Single edits to a minibinder against APEX1

The target is the DNA repair nuclease/redox regulator APEX1 from flowering plants, possibly a single domain of it: MKDLEKFKPVILTGDLNCAHQEIDIFNPAGNRRSAGFTDEERQSFESNFLLRGFVDTFRKQHPGVVAYTYWGYRHGGRKTNKGWRLDYFLVSESIADKVYDSYILPDVIGSDHCPIGLILNL

The starting design is an 88-residue minibinder: NRLLRRLRRQERFLIRFIEMARGNRRIQRILRRILRRVRRRIRRVERGEESDDDEAEAAASRLNLRPYGGEARTVVDERGLVITFQAR

The two are predicted to dock like this:
Amino acid sequence: MKDLEKFKPVILTGDLNCAHQEIDIFNPAGNRRSAGFTDEERQSFESNFLLRGFVDTFRKQHPGVVAYTYWGYRHGGRKTNKGWRLDYFLVSESIADKVYDSYILPDVIGSDHCPIGLILNL
Amino acid sequence: NRLLRRLRRQERFLIRFIEMARGNRRIQRILRRILRRVRRRIRRVERGEESDDDEAEAAASRLNLRPYGGEARTVVDERGLVITFQAR
Repeated sequence: MKDLEKFKPVILTGDLNCAHQEIDIFNPAGNRRSAGFTDEERQSFESNFLLRGFVDTFRKQHPGVVAYTYWGYRHGGRKTNKGWRLDYFLVSESIADKVYDSYILPDVIGSDHCPIGLILNL
Repeated sequence: NRLLRRLRRQERFLIRFIEMARGNRRIQRILRRILRRVRRRIRRVERGEESDDDEAEAAASRLNLRPYGGEARTVVDERGLVITFQAR
């Protein structure tokens, strides 16, 4: 049954509690030691996912777009767009070219996180 | 008919996803295109025209969806898979 695992691509989605790159967080210089943006957490994100054949679908499809999935409730985080991209769709490299869209819905209010979505062209 | 019931559930989920995407016209356009495909398949099934293409369903069953820290929902049609995620 090991061979079935080789042919079964993975879609990992979730609040991974890490903003991967500087573009994924407001004020990266001021947050170098903040939980979710430490060097250790970002390196762990890379070694556990990206170096193991996962693709950050939003960043691949929108390489220069500043967009966030989380805003703290402190005094106007959403109003000032002081956000973090903490929620991801990571997919196996084998299906990355089937991603039609990877997107964020920042206008959906009701939580400190907004929803994200993935559309695969199978 | 199991297939018809599944397609009707997918139709309902897509309507909800379109509502969630209010304010994002690009995403709504994509989701409405998928909804139209699901509705065309519903009509074919209702007319007794068998679809011999289960490719999208088979492809979806070959995927391992792993949500973490929240809920994921899926809709599958003949040509595509739509997944949404909301943290906690």

The site centres on two stretches of the target, Lys8 to Asp15 and His113 to Leu122. The binder's first strand pairs with the former through backbone hydrogen bonds, and its third strand pairs with the latter. Its second helix lies across target Tyr100, Asp101 and Tyr103.

All structures and binding effects described here come from computation, not from measurement. Each variant makes one edit to the current lead, the best design up to that point.

The first variant changes binder Leu65 to Tyr, in the first strand, and predicted binding is weaker. Leucine rests against target Ile11, a natural match of aliphatic side chains. The tyrosine version cannot be placed reliably, so its contacts offer no explanation. The starting design remains the current lead.

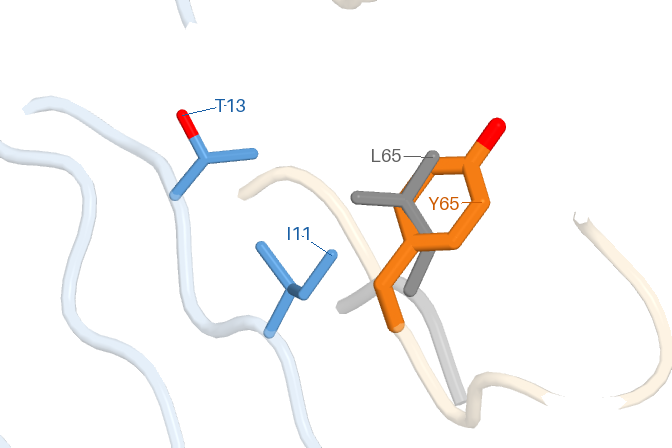
Binder Leu65 to Tyr, with the old side chain in gray, the new one in orange, and target Ile11 and Thr13 in blue. The close-ups each come from a single predicted structure, whose polar contacts are dashed; a bond that most other predictions lack is treated as absent in the text.

Changing binder Arg26 to Tyr, in the second helix, leaves predicted affinity about the same. Arginine forms a salt bridge with target Asp101, whereas tyrosine finds no lasting partner. The bridge seems to add little, as often happens when water competes for charged groups. The edit is not kept.

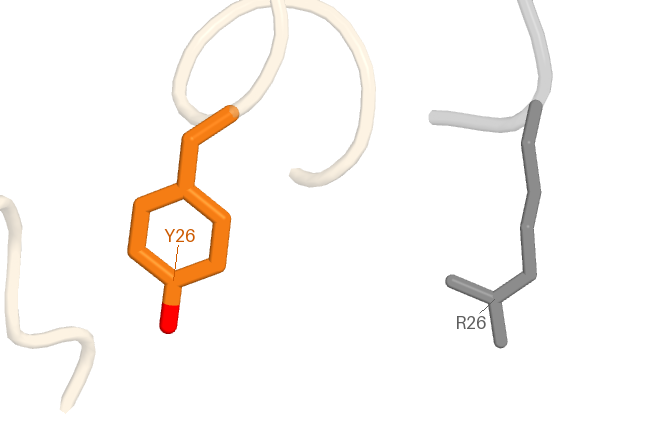
Binder Arg26 to Tyr, with the old binder overlaid on the new pose and no target residue near enough to draw.

Further along that helix, Arg33 to Ile makes no appreciable difference to predicted binding. Arginine only grazes target Tyr100 and isoleucine has no steady contact, so little is lost or gained. Arg33 stays.

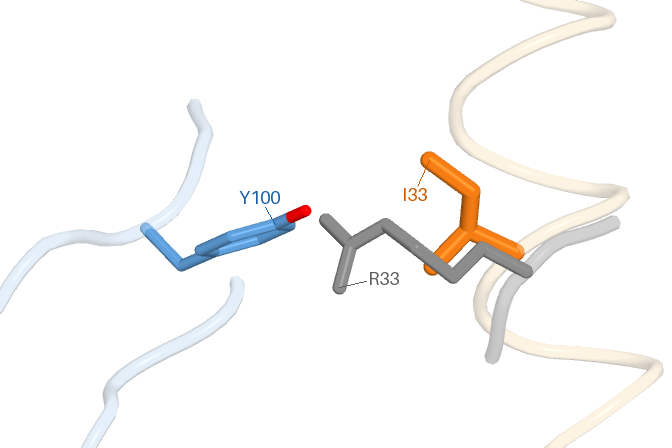
Binder Arg33 to Ile near target Tyr100, with the old binder overlaid on the new pose.

In the binder's third strand, Thr84 to Val makes predicted binding much stronger. Both residues lightly touch target Tyr103, Ile116 and Gly117, and a faint contact shifts from Phe89 to Pro115, which hardly explains so large a gain. Valine has threonine's shape with a methyl in place of the hydroxyl, so it may fit the same space without burying a polar group. This variant becomes the current lead.

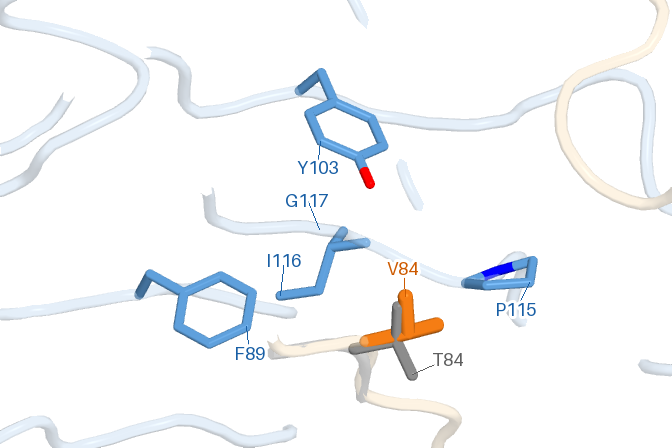
Binder Thr84 to Val among target Phe89, Tyr103, Pro115, Ile116 and Gly117.

With Arg66 to Gln, in the binder's first strand, predicted affinity falls. Glutamine keeps the backbone hydrogen bonds to target Ile11 and Thr13 and even adds contact with Leu12, so the contacts do not account for the loss. Arginine's charge or length may matter, and it is retained.

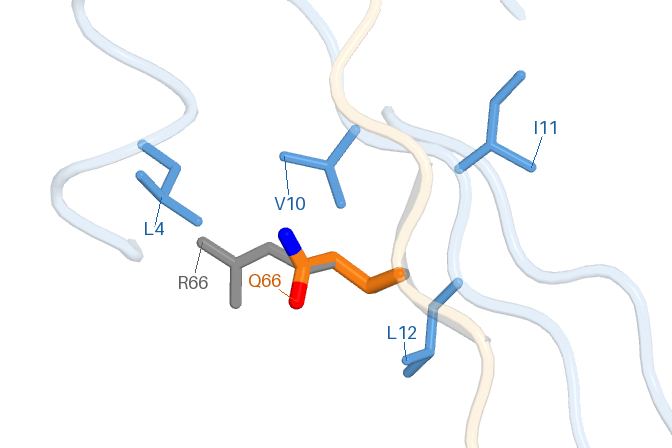
Binder Arg66 to Gln beside target Leu4, Val10, Ile11 and Leu12.

The edit Ser61 to Glu, in the binder's third helix, gives much weaker predicted binding. Serine is linked to target Lys8 by a hydrogen bond involving the backbone, while glutamate merely brushes that residue. An acid near a lysine might look attractive, but no salt bridge forms, and the lost bond is a likely cost. The current lead is unchanged.

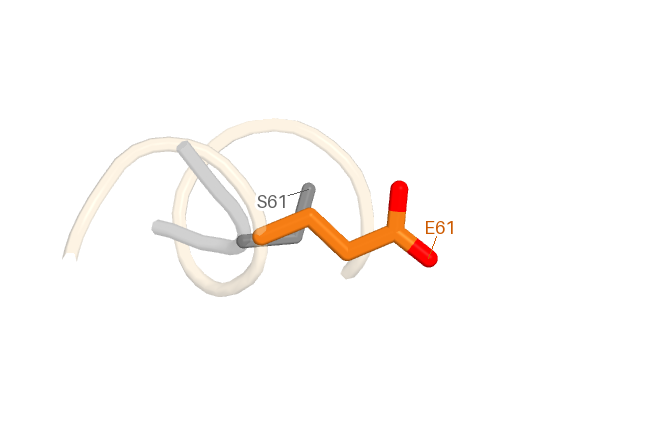
Binder Ser61 to Glu, with no target residue close enough to show.

When Phe85 is changed to Trp in the binder's third strand, predicted affinity rises sharply. Phenylalanine lies against target Thr13, Gly14, Phe89 and Ile116. Tryptophan trades Phe89 for Asp15 and Asp87 and keeps the backbone bond to Ile116. Nearby, binder Arg66 gains contact with target Leu12 and binder Tyr68 with target Leu16, although binder Gln86 loses its hydrogen bond to target His113. The larger ring probably fills the space between the two target stretches better. This variant, carrying Val84 and Trp85, is now the current lead.

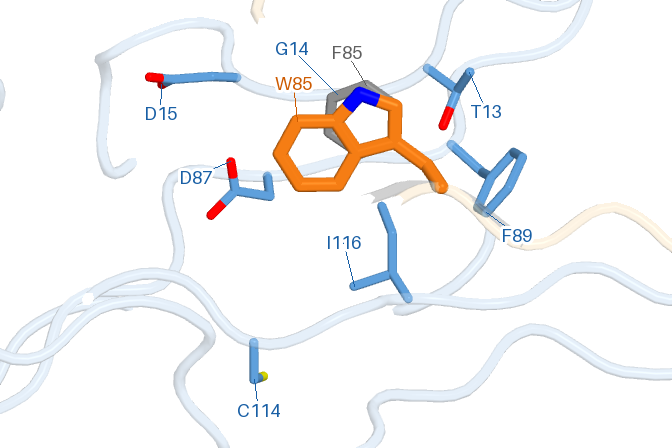
Binder Phe85 to Trp among target Thr13, Gly14, Asp15, Asp87, Phe89, Cys114 and Ile116.

Trimming Val82 to Ala in the same strand weakens predicted binding. Valine presses against target Ile119, but alanine only skims Leu118 and Ile119. The lost hydrophobic packing is the probable cause, and valine stays.

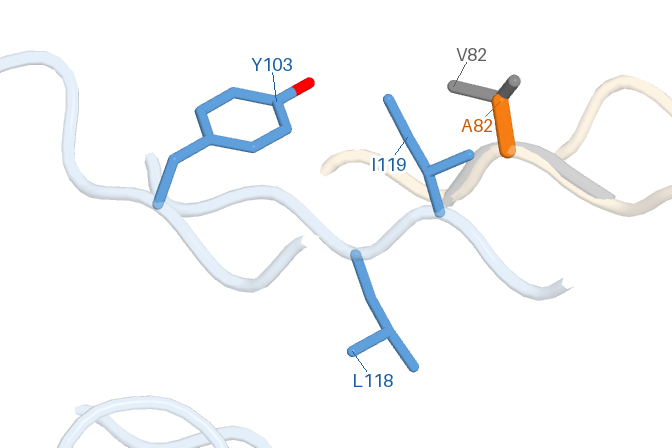
Binder Val82 to Ala near target Tyr103, Leu118 and Ile119.

Back in the binder's third helix, Ser61 to Val lowers predicted affinity. The hydrogen bond to target Lys8 disappears with nothing in its place. Binder Met20 also loses contact with target Pro115, and binder Ile83 with target Ile11. Since both a charged and a nonpolar replacement forfeit the bond, serine's small size and hydroxyl seem to suit this spot. The edit is dropped.

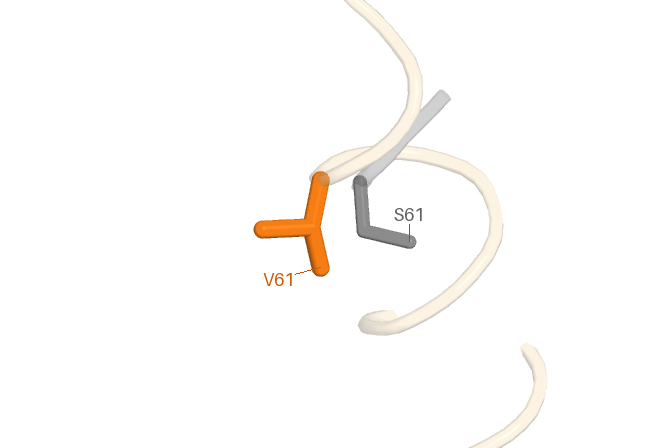
Binder Ser61 to Val, with no target residue within drawing range.

Changing Arg79 to Asn, in the loop before the binder's third strand, leaves predicted binding essentially level. The backbone hydrogen bond to target Leu122 survives, though binder Met20 comes away from target Pro115. A positive charge appears unnecessary here, but the current lead keeps arginine.

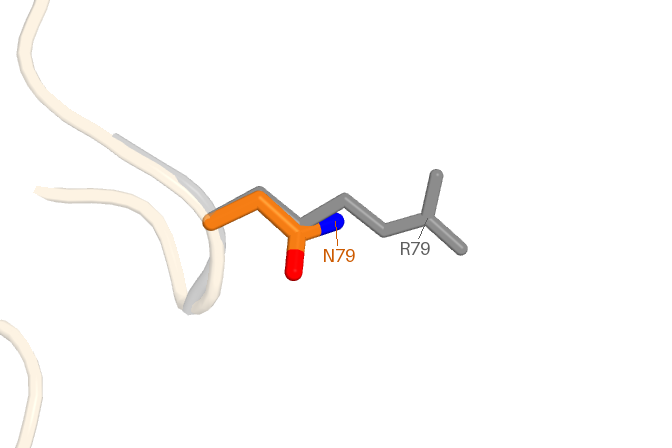
Binder Arg79 to Asn, with no target residue near enough to appear.

With binder Val84 to Ile, predicted affinity falls steeply. Isoleucine makes the same light contacts with target Tyr103, Pro115, Ile116 and Gly117, so these do not reveal why. Together with the threonine result, this suggests a snug nonpolar space with no room for another carbon. Val84 is kept.

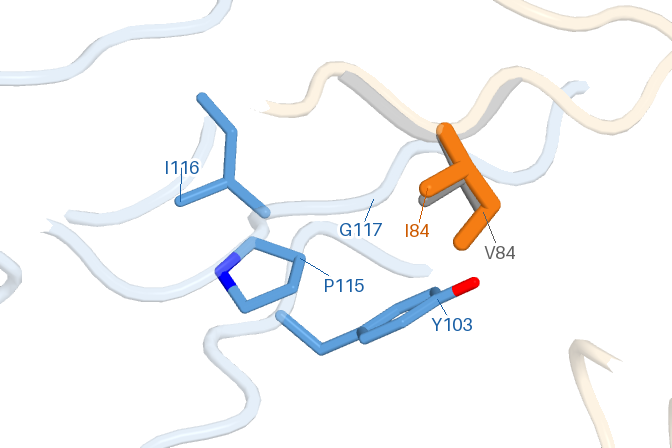
Binder Val84 to Ile among target Tyr103, Pro115, Ile116 and Gly117.

At the neighbouring binder position, Trp85 to Ile makes predicted binding far weaker. Tryptophan's broad packing and backbone bond give way to glancing contacts with target Phe89 and Ile116. Binder Met20, Val82 and Gln86 also lose their respective contacts with target Val108, Ile119 and Pro115. Hydrophobicity alone is apparently not enough, and a large flat ring may help seat the whole strand. Tryptophan stays.

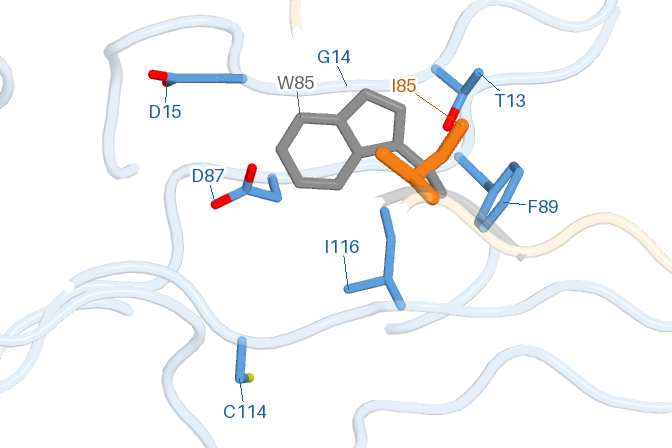
Binder Trp85 to Ile among target Thr13, Gly14, Asp15, Asp87, Phe89, Cys114 and Ile116.

After Gln86 to Leu, also in the third strand, predicted affinity holds roughly steady. Either side chain leans on target Pro115, a contact that seems not to need glutamine's amide. The edit is not carried forward.

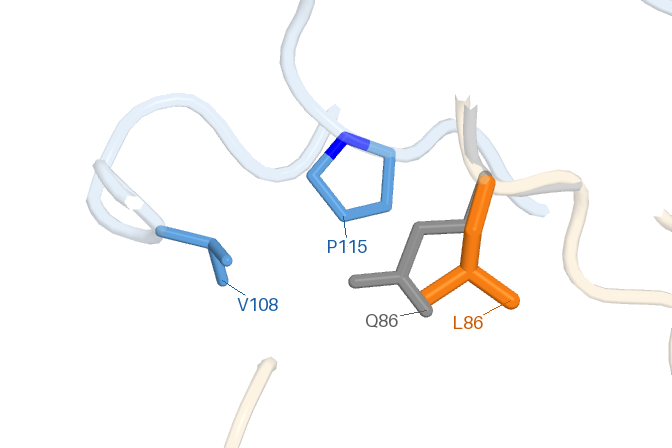
Binder Gln86 to Leu beside target Val108 and Pro115.

Binder Leu65 to Tyr comes up again, now alongside Val84 and Trp85, and predicted binding is weaker. This time tyrosine sits against target Ile11 just as leucine does, so no lost contact explains the result. Its bulkier, more polar side chain may be a poorer fit for that aliphatic partner. Leucine remains.

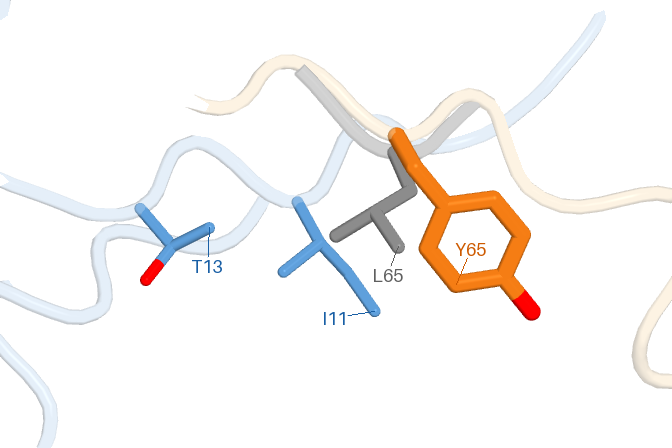
Binder Leu65 to Tyr next to target Ile11 and Thr13.

At the start of the binder's third strand, Gly80 to Phe raises predicted affinity. Glycine, with no side chain, only grazes target Leu120, Asn121 and Leu122. Phenylalanine settles against target Tyr100, Ile119 and Asn121, and binder Leu63 picks up contact with target Ile11. The ring plausibly helps by covering largely nonpolar surface that glycine leaves open. Phe80 joins Val84 and Trp85 in the current lead.

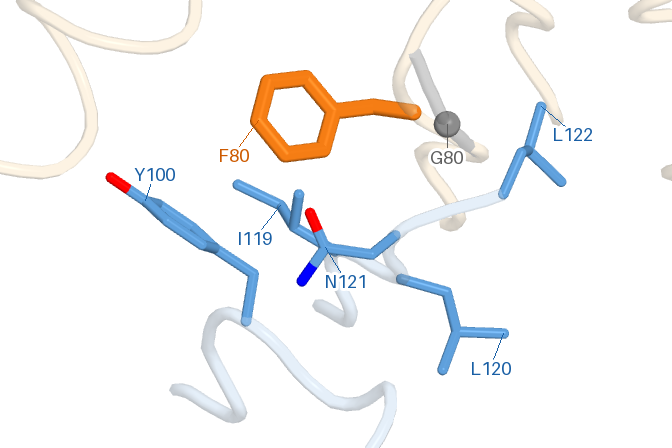
Binder Gly80 to Phe among target Tyr100, Ile119, Leu120, Asn121 and Leu122.

In the binder's first strand, Arg66 to Asn brings a large fall in predicted affinity. Arginine's backbone bonds to target Ile11 and Thr13 and its packing against Leu12 dwindle to a slight touch on Thr13. Binder Ser61 and Asn64 lose their hydrogen bonds to target Lys8 and Pro9, and binder Leu63 leaves target Ile95. Asparagine favors strands less than arginine or glutamine does, which may be why it loosens the pairing where glutamine does not. The edit is discarded.

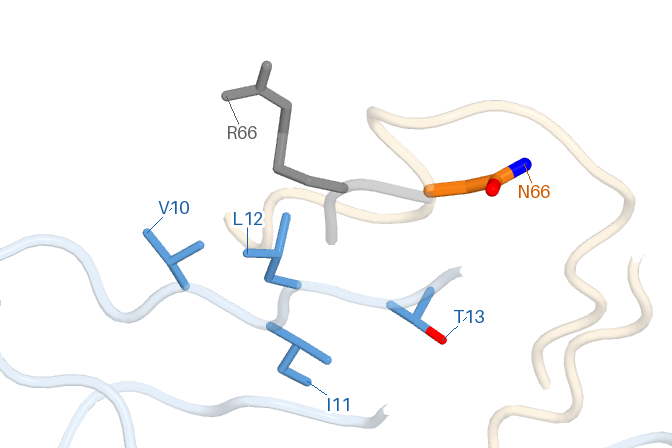
Binder Arg66 to Asn alongside target Val10, Ile11, Leu12 and Thr13.

Changing the binder's loop residue Arg79 to Leu makes predicted binding much weaker. In the current lead, arginine hydrogen-bonds to target Asn121 and pairs with the backbone of Leu122, whereas leucine lies against Ile119 and Asn121. Binder Phe80 shifts from target Tyr100 to Leu120, binder Leu63 swaps target Ile11 for Leu122, and binder Tyr68 loses its backbone bond to target Asp15. As asparagine is tolerated in an earlier lead, the trouble is probably a hydrophobic side chain pulling the loop out of place, more than the missing charge. Arg79 stays.

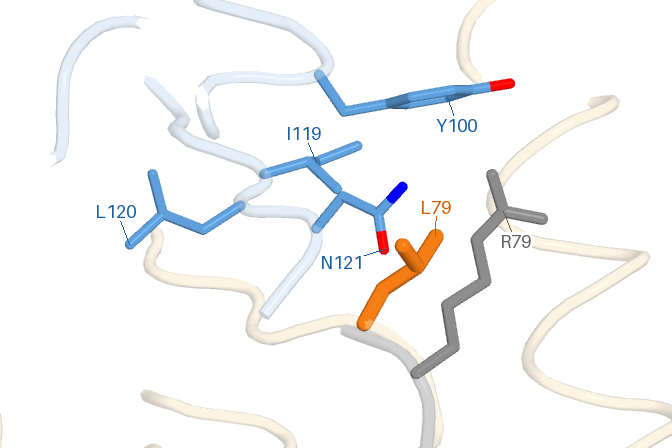
Binder Arg79 to Leu near target Tyr100, Ile119, Leu120 and Asn121.

With Arg62 to Gln, in the binder's third helix, predicted affinity scarcely moves. Both residues just brush target Lys8 and Pro9, as befits a position at the rim of the interface. The current lead stands.

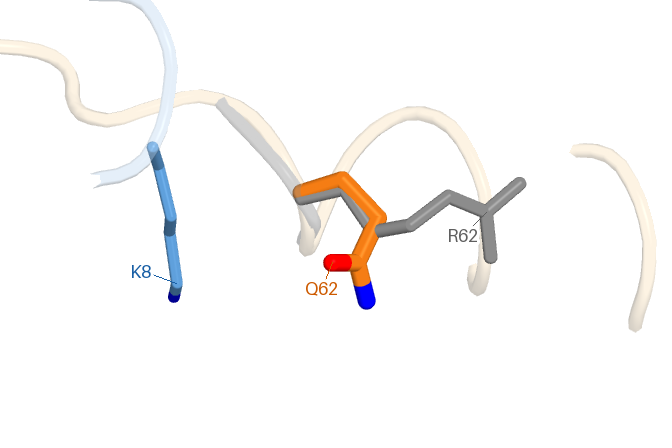
Binder Arg62 to Gln near target Lys8.

In the binder's second helix, Ile30 to Leu leaves predicted binding about as it was. Leucine keeps the contact with target Tyr100 and adds one with Ile119, but the two isomers seem to serve equally well. The edit is not adopted.

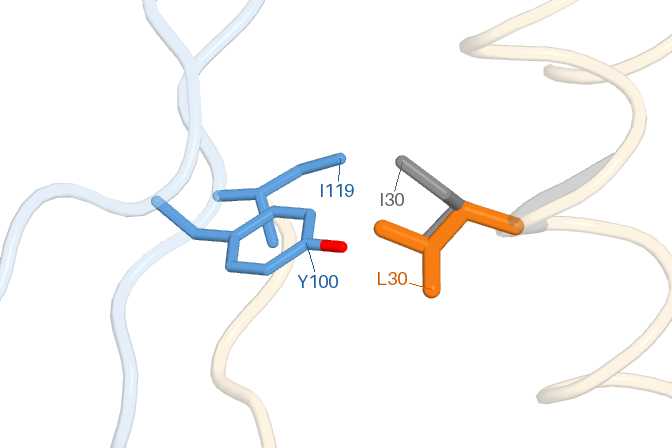
Binder Ile30 to Leu beside target Tyr100 and Ile119.

The best design overall combines Thr84 to Val, Phe85 to Trp and Gly80 to Phe. Its interface is modelled with confidence, and its predicted binding is much stronger than that of the starting design.

Its sequence is: NRLLRRLRRQERFLIRFIEMARGNRRIQRILRRILRRVRRRIRRVERGEESDDDEAEAAASRLNLRPYGGEARTVVDERFLVIVWQAR

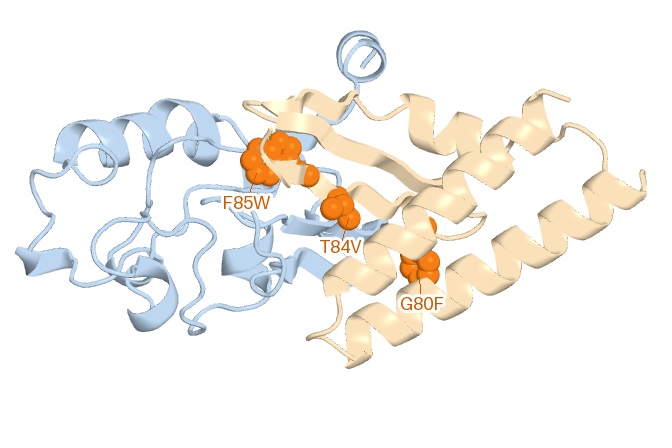
The final complex, with the target in pale blue, the binder in pale orange, and side chains that differ from the start as orange spheres.

Against this target, the predictions favor a binder that pairs a strand with each of the two target stretches, and all the gains come from side chains on the binder's third strand. They favor a large aromatic, tryptophan, at binder position 85, reaching target Thr13 to Asp15, Asp87 and Ile116. Position 84 does best with a nonpolar side chain of valine's size, position 82 with enough bulk to reach target Ile119, and position 80 with a ring against target Tyr100 and Ile119. Binder Asn64, Tyr68, Leu81 and Ile83 also carry backbone pairing, though no variant tests them.

Elsewhere on the binder, the predictions favor serine at 61, leucine at 65, arginine at 66 and a polar residue at 79. They argue against enlarging Ser61, Leu65 or Val84, shrinking Val82 or Trp85, putting asparagine at 66, or making position 79 hydrophobic. The edits tried at binder positions 26, 30, 33, 62 and 86 make little predicted difference, so the modelled priority is to preserve the strand pairing and fit side chains closely to the surfaces beside it.